# Reading an antibody interface on CutC

The target is the copper homeostasis protein CutC from Ligilactobacillus, or possibly one domain of it. The site spans its N-terminus, several strands and loops, and parts of nearby helices, mixing hydrophobic side chains with charged ones.

The binder is an antibody Fv, with heavy-chain residues marked HC and light-chain residues LC; residues without a chain label belong to the target. Numbering is sequential along each chain. All structures and binding changes here are computational predictions rather than experimental observations.

Target sequence: MIFKDTRVNSLSELVNVIKQGTHRVTLKNHEATVSKGFMAEAIKYAHEHDVSVNVVINIPTETSYQYSDIEIKALEADIFEAQALGADSIEFLALNEDGSFDVETADQFLAACGGMEGTINLSNIQFTNDQLEKIAEWVEKKQISRVYTDNDSTDELIKLKEVLPNIVPATISLEAAEKLEFKQIQL

Starting binder: VH: EVQLVQSGAEVKKPGDSLKISCKGSGYNFTESLIGWVRQKPGKGLEWMGIIDLYLDEKRYSPSSLGQVSISVDKSISTAYLQWSSLKASDTAMYYCARSERPPYTGRPRRHYDYWGQGTLVTVSS VL: QSVLTQPPSVSAAPGQKVTISCSGSNSNFRYSRVSWYQQLPETAPKLLIYENNKRPSGIPDRFSGSKSGTSATLGITGLQTGDEADYYCGTNINFGLFVVFGTGTKVTVL

Predicted structure:
Amino acid sequence: MIFKDTRVNSLSELVNVIKQGTHRVTLKNHEATVSKGFMAEAIKYAHEHDVSVNVVINIPTETSYQYSDIEIKALEADIFEAQALGADSIEFLALNEDGSFDVETADQFLAACGGMEGTINLSNIQFTNDQLEKIAEWVEKKQISRVYTDNDSTDELIKLKEVLPNIVPATISLEAAEKLEFKQIQL
Amino acid sequence: EVQLVQSGAEVKKPGDSLKISCKGSGYNFTESLIGWVRQKPGKGLEWMGIIDLYLDEKRYSPSSLGQVSISVDKSISTAYLQWSSLKASDTAMYYCARSERPPYTGRPRRHYDYWGQGTLVTVSS
Amino acid sequence: QSVLTQPPSVSAAPGQKVTISCSGSNSNFRYSRVSWYQQLPETAPKLLIYENNKRPSGIPDRFSGSKSGTSATLGITGLQTGDEADYYCGTNINFGLFVVFGTGTKVTVL
């Protein structure tokens, strides 16, 4: 049986996917962090049904994931709130101006997690092989729980799994993920 | 009956490698997590790390990360704890312990319901 | 790294009650479920209490657990010489795989 993670934008979606047997919900308001009230009630309901809660931590910006200092402080506060409300994990990404992975900001976000698990989402970003190797080193060193991808190519997913064994596909079918021997899928 | 049976006591020197084992029986081994807990002489319990056998995910305590390796052979229902180079400070009793991981839930159980008998590792010059 | 604080020791005469506290320092502990483990001399730990207050089969009801906010308590009534052991609380930090044990409490039967 494959572990199902379902992205939801509303509490009604959350209730429906939990009743349908999702193992995790990923909370987002489009591409942004959900409100405190949404988060609190979502975590309460999910945990009553033994479902894990992953919270997207993001502020939409003109160039995605390139944050100013004030935005970084706001996102850190969102992470503290997710922790206080009992979330299980957070999902984020941070990029330097040159498009490379921003290790310093990522480490700052992980420090704010306390005991929550950290995850990153590489969707909609093209990384060079050298950049992926550096991401993989950081993922291993920091014990990152999951790395989400929107890659839908069988050959590319096999290569990504070799570099990032904890990668979770988000744009392939359940049947395809099972054939490729993924343990988790995001729906 | 659920059982966890660990390998026997070890006497080693600093710099030696070592791999100790924990074999589970009486349940579906892959529907569990296996944790490793050490207890240094006269001290309390210290969590070292865990493997989720359903998701194939590992976690280590900060003091264990980079110092030991957790692995599993699912075909013989056996988990391992391994050092490449032992230190005198590794002298301790090492326990494995089980937590349930039902495949239909998104959250594993939060307690260790069965423990191995322990493996005493003594590292001295 | 989080610390769960327990008193180092408690003692009482046979037949009396002892309580052992377990304190976490932050909001993570408030939402966590607590387990308790007994370690008799020279033996492996044994689960006494899980999910704050539930007993596994075979554990007598003179062992009880409770949790309120940032503090958890193990109670032992009708203290027996066989209860002389070390007692540890334990919890997961949030839902993650990280497990923290308390500092441990030695129970002495006088």

At the start, CDR-H2 lies against M1, F3 and Q184 and forms salt bridges with K183 and E117. CDR-H3 meets the region around D50 and D88, while the light chain reaches Q83, G115 and M116. Each trial is compared with the baseline, the best design up to that point.

## The heavy-chain loops at F3 and D50

Trial 1 makes two HC edits, L to S at position 55 and R to Q at position 107, and the pair is predicted to be damaging. In CDR-H2, HC L55 rests against F3 and Q184, whereas the smaller serine only grazes K183 and Q184. In CDR-H3, HC R107 lies along H47, D50, V51 and S52 and forms a salt bridge with D88. Glutamine, shorter and neutral, keeps only the D50 contact. Either edit could account for the loss.

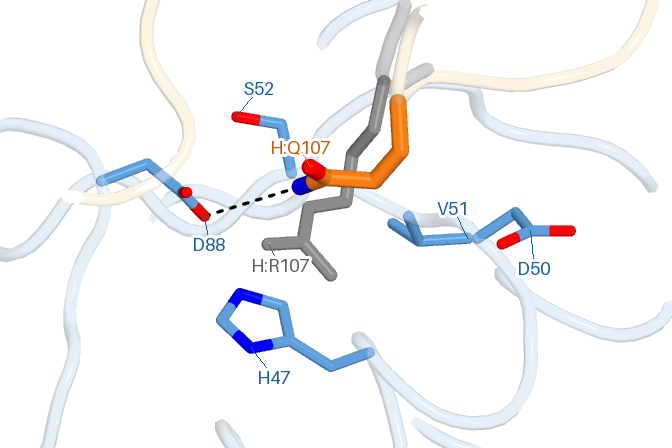
HC R to Q at position 107 beside H47, D50, V51, S52 and D88, with the old side chain gray, the new one orange and target residues blue. Only one of the repeated predictions is pictured each time, with dashes for its possible hydrogen bonds; the discussion ignores those that don't recur across predictions.

Trial 2 changes R to L at position 101 and R to Y at position 107, both in the HC, for a predicted loss. HC R101 only brushes F3, and leucine makes no lasting contact. HC Y107 sits against D50 and bonds to it backbone to backbone, while HC G106 loses its equivalent bond. Tyrosine has bulk but no positive charge, so the missing D88 salt bridge is a plausible cause, though the edits are not separated.

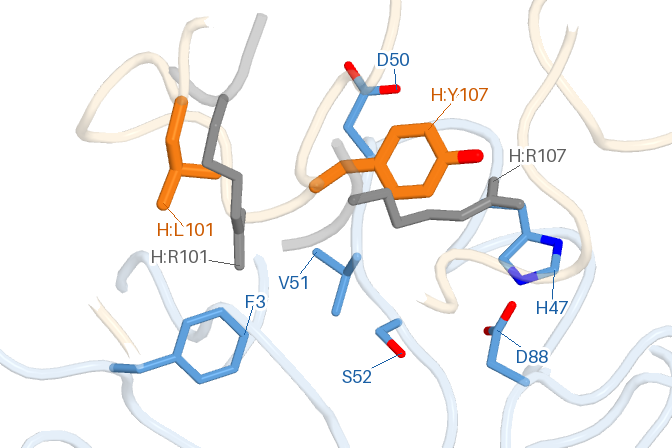
HC R to Y at position 107 and R to L at position 101, with F3, H47, D50, V51, S52 and D88.

In trial 3, a single HC edit, G to S at position 106, brings a large predicted loss. The glycine's backbone hydrogen bond with D50 disappears, and the serine leans on F3 instead. Next door, HC R107 loses H47 and V51. Glycine can fit tight spaces and adopt backbone angles that other residues resist, so even a small side chain here probably disturbs how the loop seats.

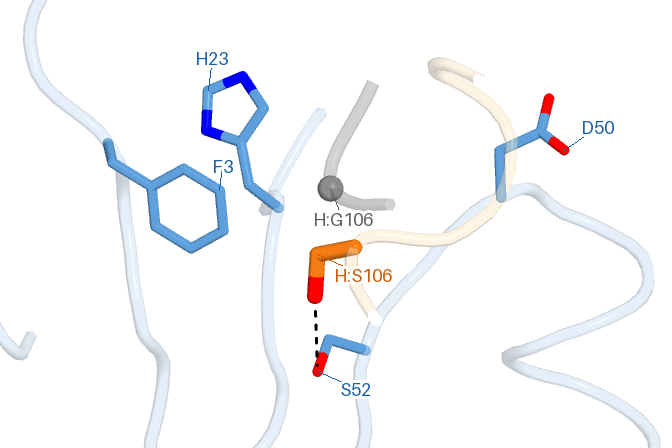
HC G to S at position 106, with F3, H23, D50 and S52.

Trial 4 combines L to I at position 55 with G to D at position 106 in the HC and is predicted to be severely damaging. The variant cannot be placed reliably on the target, so its contacts cannot be read. Aspartate would put a side chain and a negative charge where glycine bonds to the acidic D50. That is a reasonable suspicion, but this trial cannot assign blame.

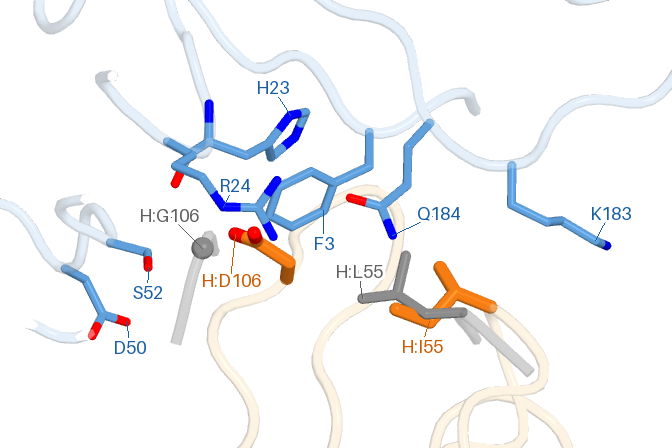
HC G to D at position 106 and L to I at position 55, laid onto the earlier design's pose near F3, D50, S52 and Q184.

## The surface around E117 and the edge of D50

Trial 5 changes E to Q at position 57 of the HC, which is predicted to be advantageous. HC E57 hydrogen-bonds to Q184 but sits near E117, another negative charge. Glutamine is almost the same shape without the charge, and it bonds to the backbone of S145 instead. The likely benefit is relief from repulsion while keeping a polar group able to bond. This edit enters the baseline.

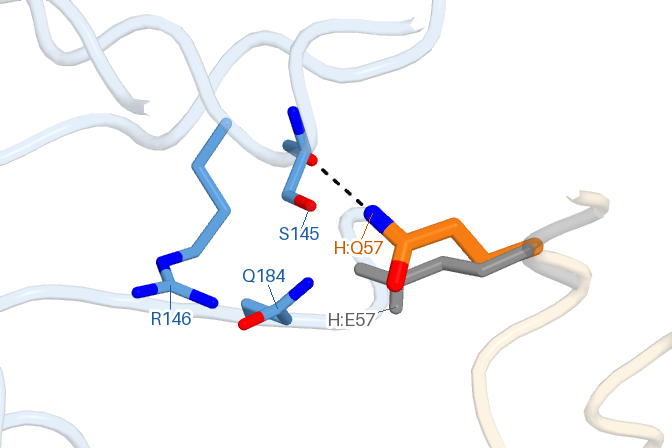
HC E to Q at position 57, with S145, R146 and Q184.

Trial 6 pairs T to D at position 105 of the HC with L to Y at position 97 of the LC, and the two are predicted to be tolerated, with no clear change. HC T105 lies against D50, where aspartate introduces a like charge. In CDR-L3, tyrosine turns a glancing contact with E117 into real packing. The effects may cancel, or both may be small. The baseline is unchanged.

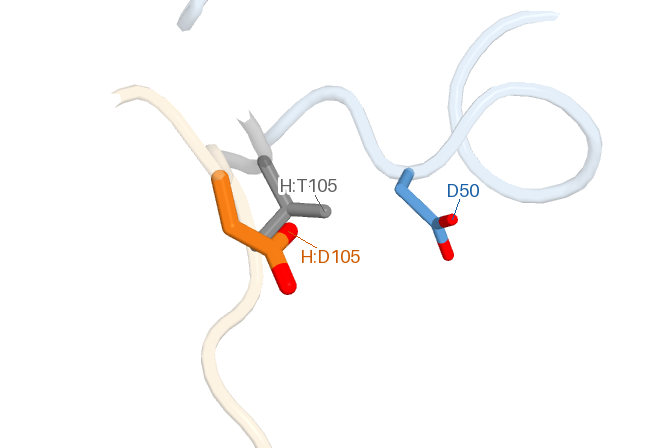
HC T to D at position 105, beside D50.

In trial 7, H to Y at position 111 of the HC and G to N at position 96 of the LC give a predicted gain. Neither histidine nor tyrosine holds a contact with the target. LC G96 skims G115 and E117, and asparagine makes no steady contact in this model. The contacts therefore do not explain the gain. Both edits are carried forward.

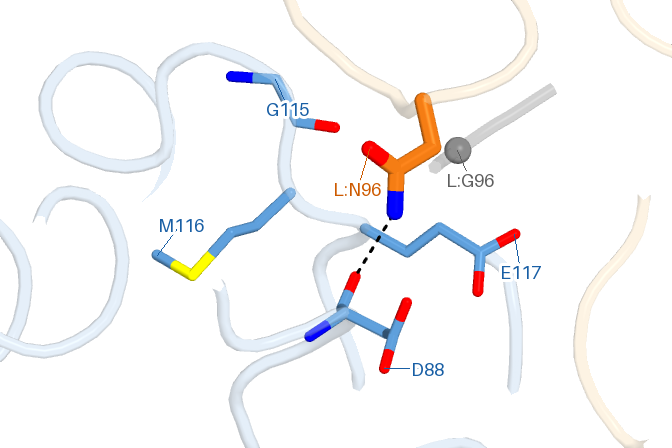
LC G to N at position 96, with D88, G115, M116 and E117.

Trial 8 introduces Q to L at position 57 of the HC and F to R at position 98 of the LC; the predicted loss is large. Leucine cannot make glutamine's side-chain hydrogen bond to S145 and only grazes that residue and E117. LC F98 has no steady target contact, and arginine just reaches G114. The binder shifts, and HC R107 loses a hydrogen bond to H47 that the baseline now has. Removing the charge at HC 57 may not be enough without polar bonding, although the LC edit could equally be responsible.

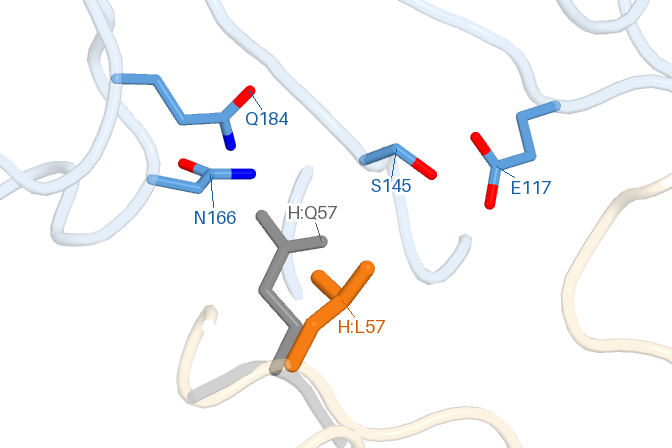
HC Q to L at position 57, with E117, S145, N166 and Q184.

## The F3 patch and the light-chain rim

Trial 9 is a set of three edits: L to Y at position 55 and R to G at position 101 in the HC, and I to L at position 93 in the LC. Together they are predicted to be damaging. Tyrosine keeps F3 and Q184 and adds K183, while LC L93 gains a backbone hydrogen bond with G115. However, HC G101 gives up arginine's faint touch on F3, HC Y54 loses its packing on F3, and HC G106 loses its bond to D50. New contacts at edited positions can apparently be outweighed by disruption nearby.

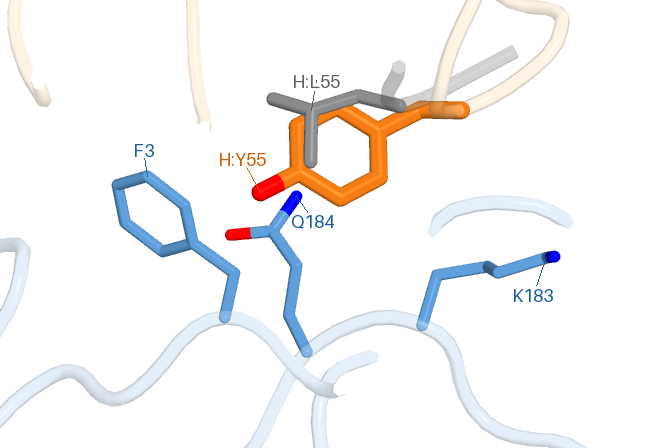
HC L to Y at position 55, with F3, K183 and Q184.

Trial 10 changes L to P at position 55 of the HC, along with N to E at position 28 and Y to D at position 31 of the LC. The result is a large predicted loss. Proline still meets F3 and Q184, though its ring restricts the backbone and removes an amide hydrogen. In CDR-L1, glutamate loosens the contact that LC N28 makes with G114, and aspartate abandons the packing of LC Y31 on Q83 and A84. Lost aromatic packing, added negative charge and backbone strain are all possible causes.

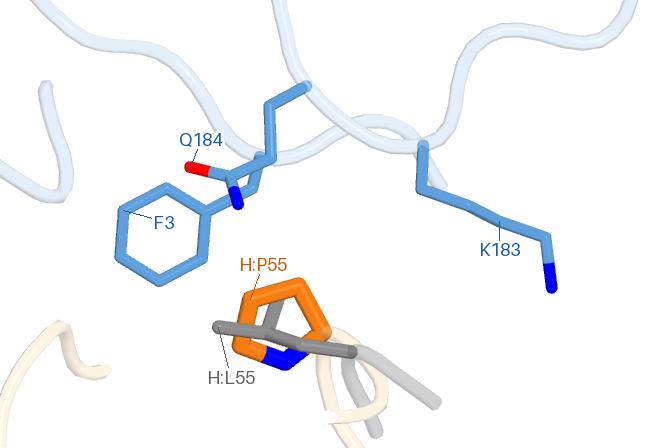
HC L to P at position 55, with F3, K183 and Q184.

For trial 11, L to I at position 55 of the HC joins N to H at position 28 and N to M at position 96 of the LC, a combination predicted to be tolerated, with little net change. Isoleucine preserves the packing on F3 and Q184. Histidine trades G114 for Q83 and G115, and methionine reaches E117. Meanwhile, LC Y31 loses Q83 and HC R107 loses its hydrogen bond to H47. The baseline stays. That isoleucine is accommodated here strengthens the suspicion against HC D106 in trial 4.

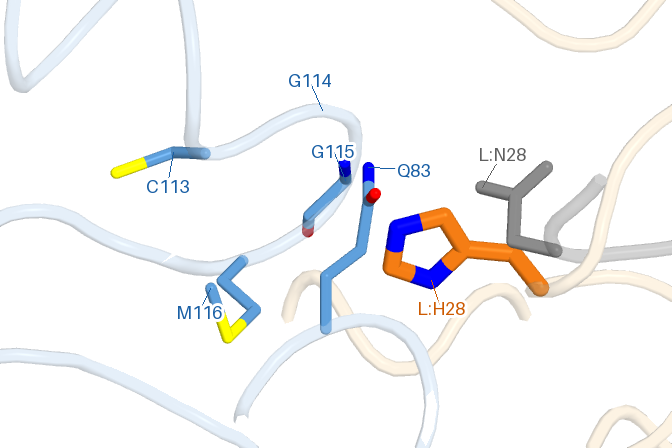
LC N to H at position 28, with the old binder laid onto the new pose beside Q83, C113, G114, G115 and M116.

## CDR-H3 and the target's N-terminal corner

Trial 12 alters three consecutive HC residues, T to I at position 105, G to S at position 106 and R to W at position 107, and is predicted to be strongly damaging. Isoleucine loses threonine's contact with D50. Serine touches H23 and bonds to the D50 backbone, replacing glycine's backbone-to-backbone bond. Tryptophan covers H47, V51 and S52 but lacks the D88 salt bridge and the H47 hydrogen bond, and the binder moves. Since the serine alone gives a large predicted loss in trial 3, tryptophan's share is uncertain.

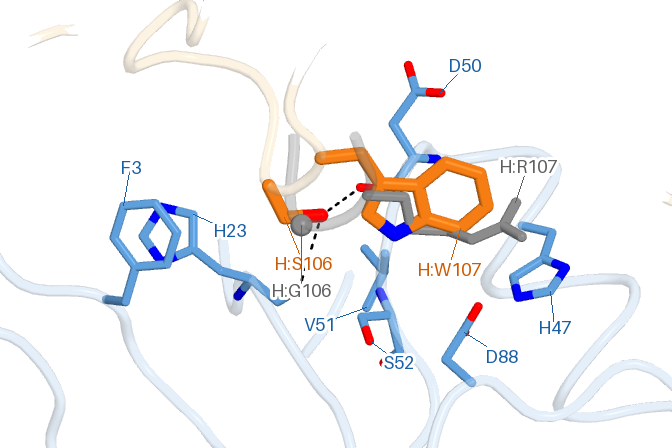
HC R to W at position 107 and G to S at position 106, with H23, H47, D50, V51, S52 and D88.

Trial 13 makes two conservative edits, R to K at position 110 of the HC and V to I at position 99 of the LC, for a predicted gain. Neither original residue has a steady target contact, and of the replacements only lysine brushes the target, at G115. Elsewhere, HC Y104 settles onto M1 and HC L65 onto Q143. An indirect adjustment of the fit is possible, but the edited residues' own contacts explain little. Both edits join the baseline.

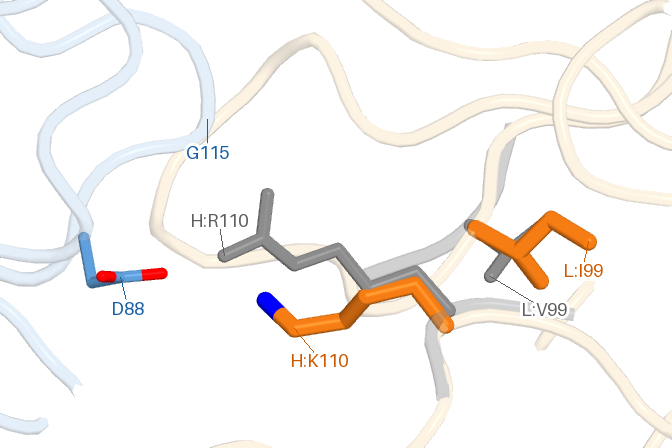
HC R to K at position 110 and LC V to I at position 99, with D88 and G115.

Trial 14 changes I to V at position 34 and Y to W at position 54 of the HC, plus S to G at position 32 of the LC, and is predicted to be advantageous. HC 34 and LC 32 make no steady target contact before or after. HC Y54 bonds to the backbone of M1 and lies against F3; tryptophan keeps both interactions and extends its larger ring onto M1 and H23. LC N28 loses its contact with G114. Broader aromatic packing is the most visible explanation, though no variant isolates it. All three edits are kept.

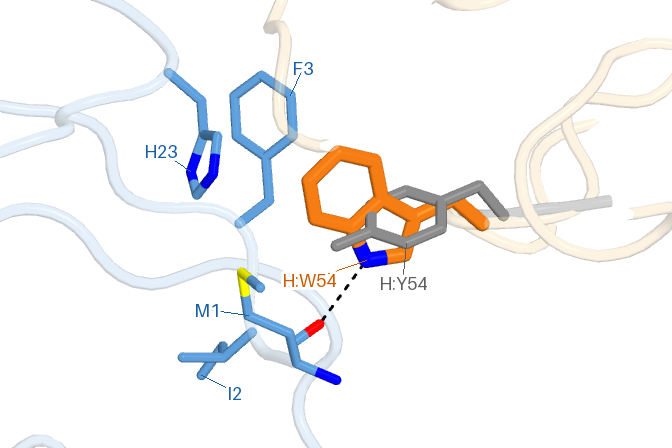
HC Y to W at position 54, with M1, I2, F3 and H23.

## The whole interface

The design from trial 14 is the best overall, with a large predicted gain over the start and a confidently modelled interface. It carries HC V34, W54, Q57, K110 and Y111, and LC G32, N96 and I99.

Final binder: VH: EVQLVQSGAEVKKPGDSLKISCKGSGYNFTESLVGWVRQKPGKGLEWMGIIDLWLDQKRYSPSSLGQVSISVDKSISTAYLQWSSLKASDTAMYYCARSERPPYTGRPRKYYDYWGQGTLVTVSS VL: QSVLTQPPSVSAAPGQKVTISCSGSNSNFRYGRVSWYQQLPETAPKLLIYENNKRPSGIPDRFSGSKSGTSATLGITGLQTGDEADYYCGTNINFNLFIVFGTGTKVTVL

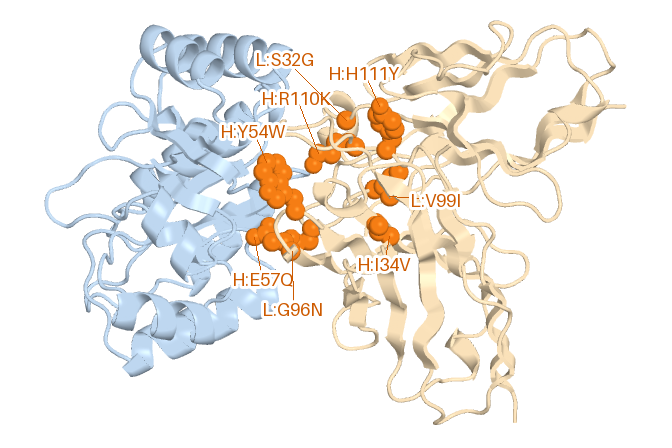
The whole final complex, with the target pale blue, the binder pale orange and side chains that differ from the start as orange spheres.

## What this target wants from a binder

At D50 and D88, the predictions favor glycine at HC 106 and arginine at HC 107: a backbone that can approach closely, followed by a long, positively charged side chain. Every variant replacing either shows a predicted loss, although only the glycine is tested alone. HC R109 adds a salt bridge to D50.

Around M1, F3 and H23, they favor a broad aromatic at HC 54, beside leucine or perhaps isoleucine at HC 55. Near E117 and S145, they favor a neutral hydrogen-bonding side chain at HC 57. The salt bridges from HC R59 to E117 and HC D56 to K183 persist in the final model but are never tested by an edit.

On the light-chain side, the final model places LC N28 and LC Y31 against Q83, LC F95 against L110, C113 and E117, and LC N96 in a hydrogen bond with the K142 backbone. These roles suggest keeping polar amides at LC 28 and 96 and aromatic rings at LC 31 and 95, with less direct evidence.

The predictions argue against a side chain at HC 106, a neutral residue at HC 107 and a negative charge at HC 57. Serine, proline or tyrosine at HC 55 and acidic residues at LC 28 and 31 also warrant caution, though each appears only alongside other edits.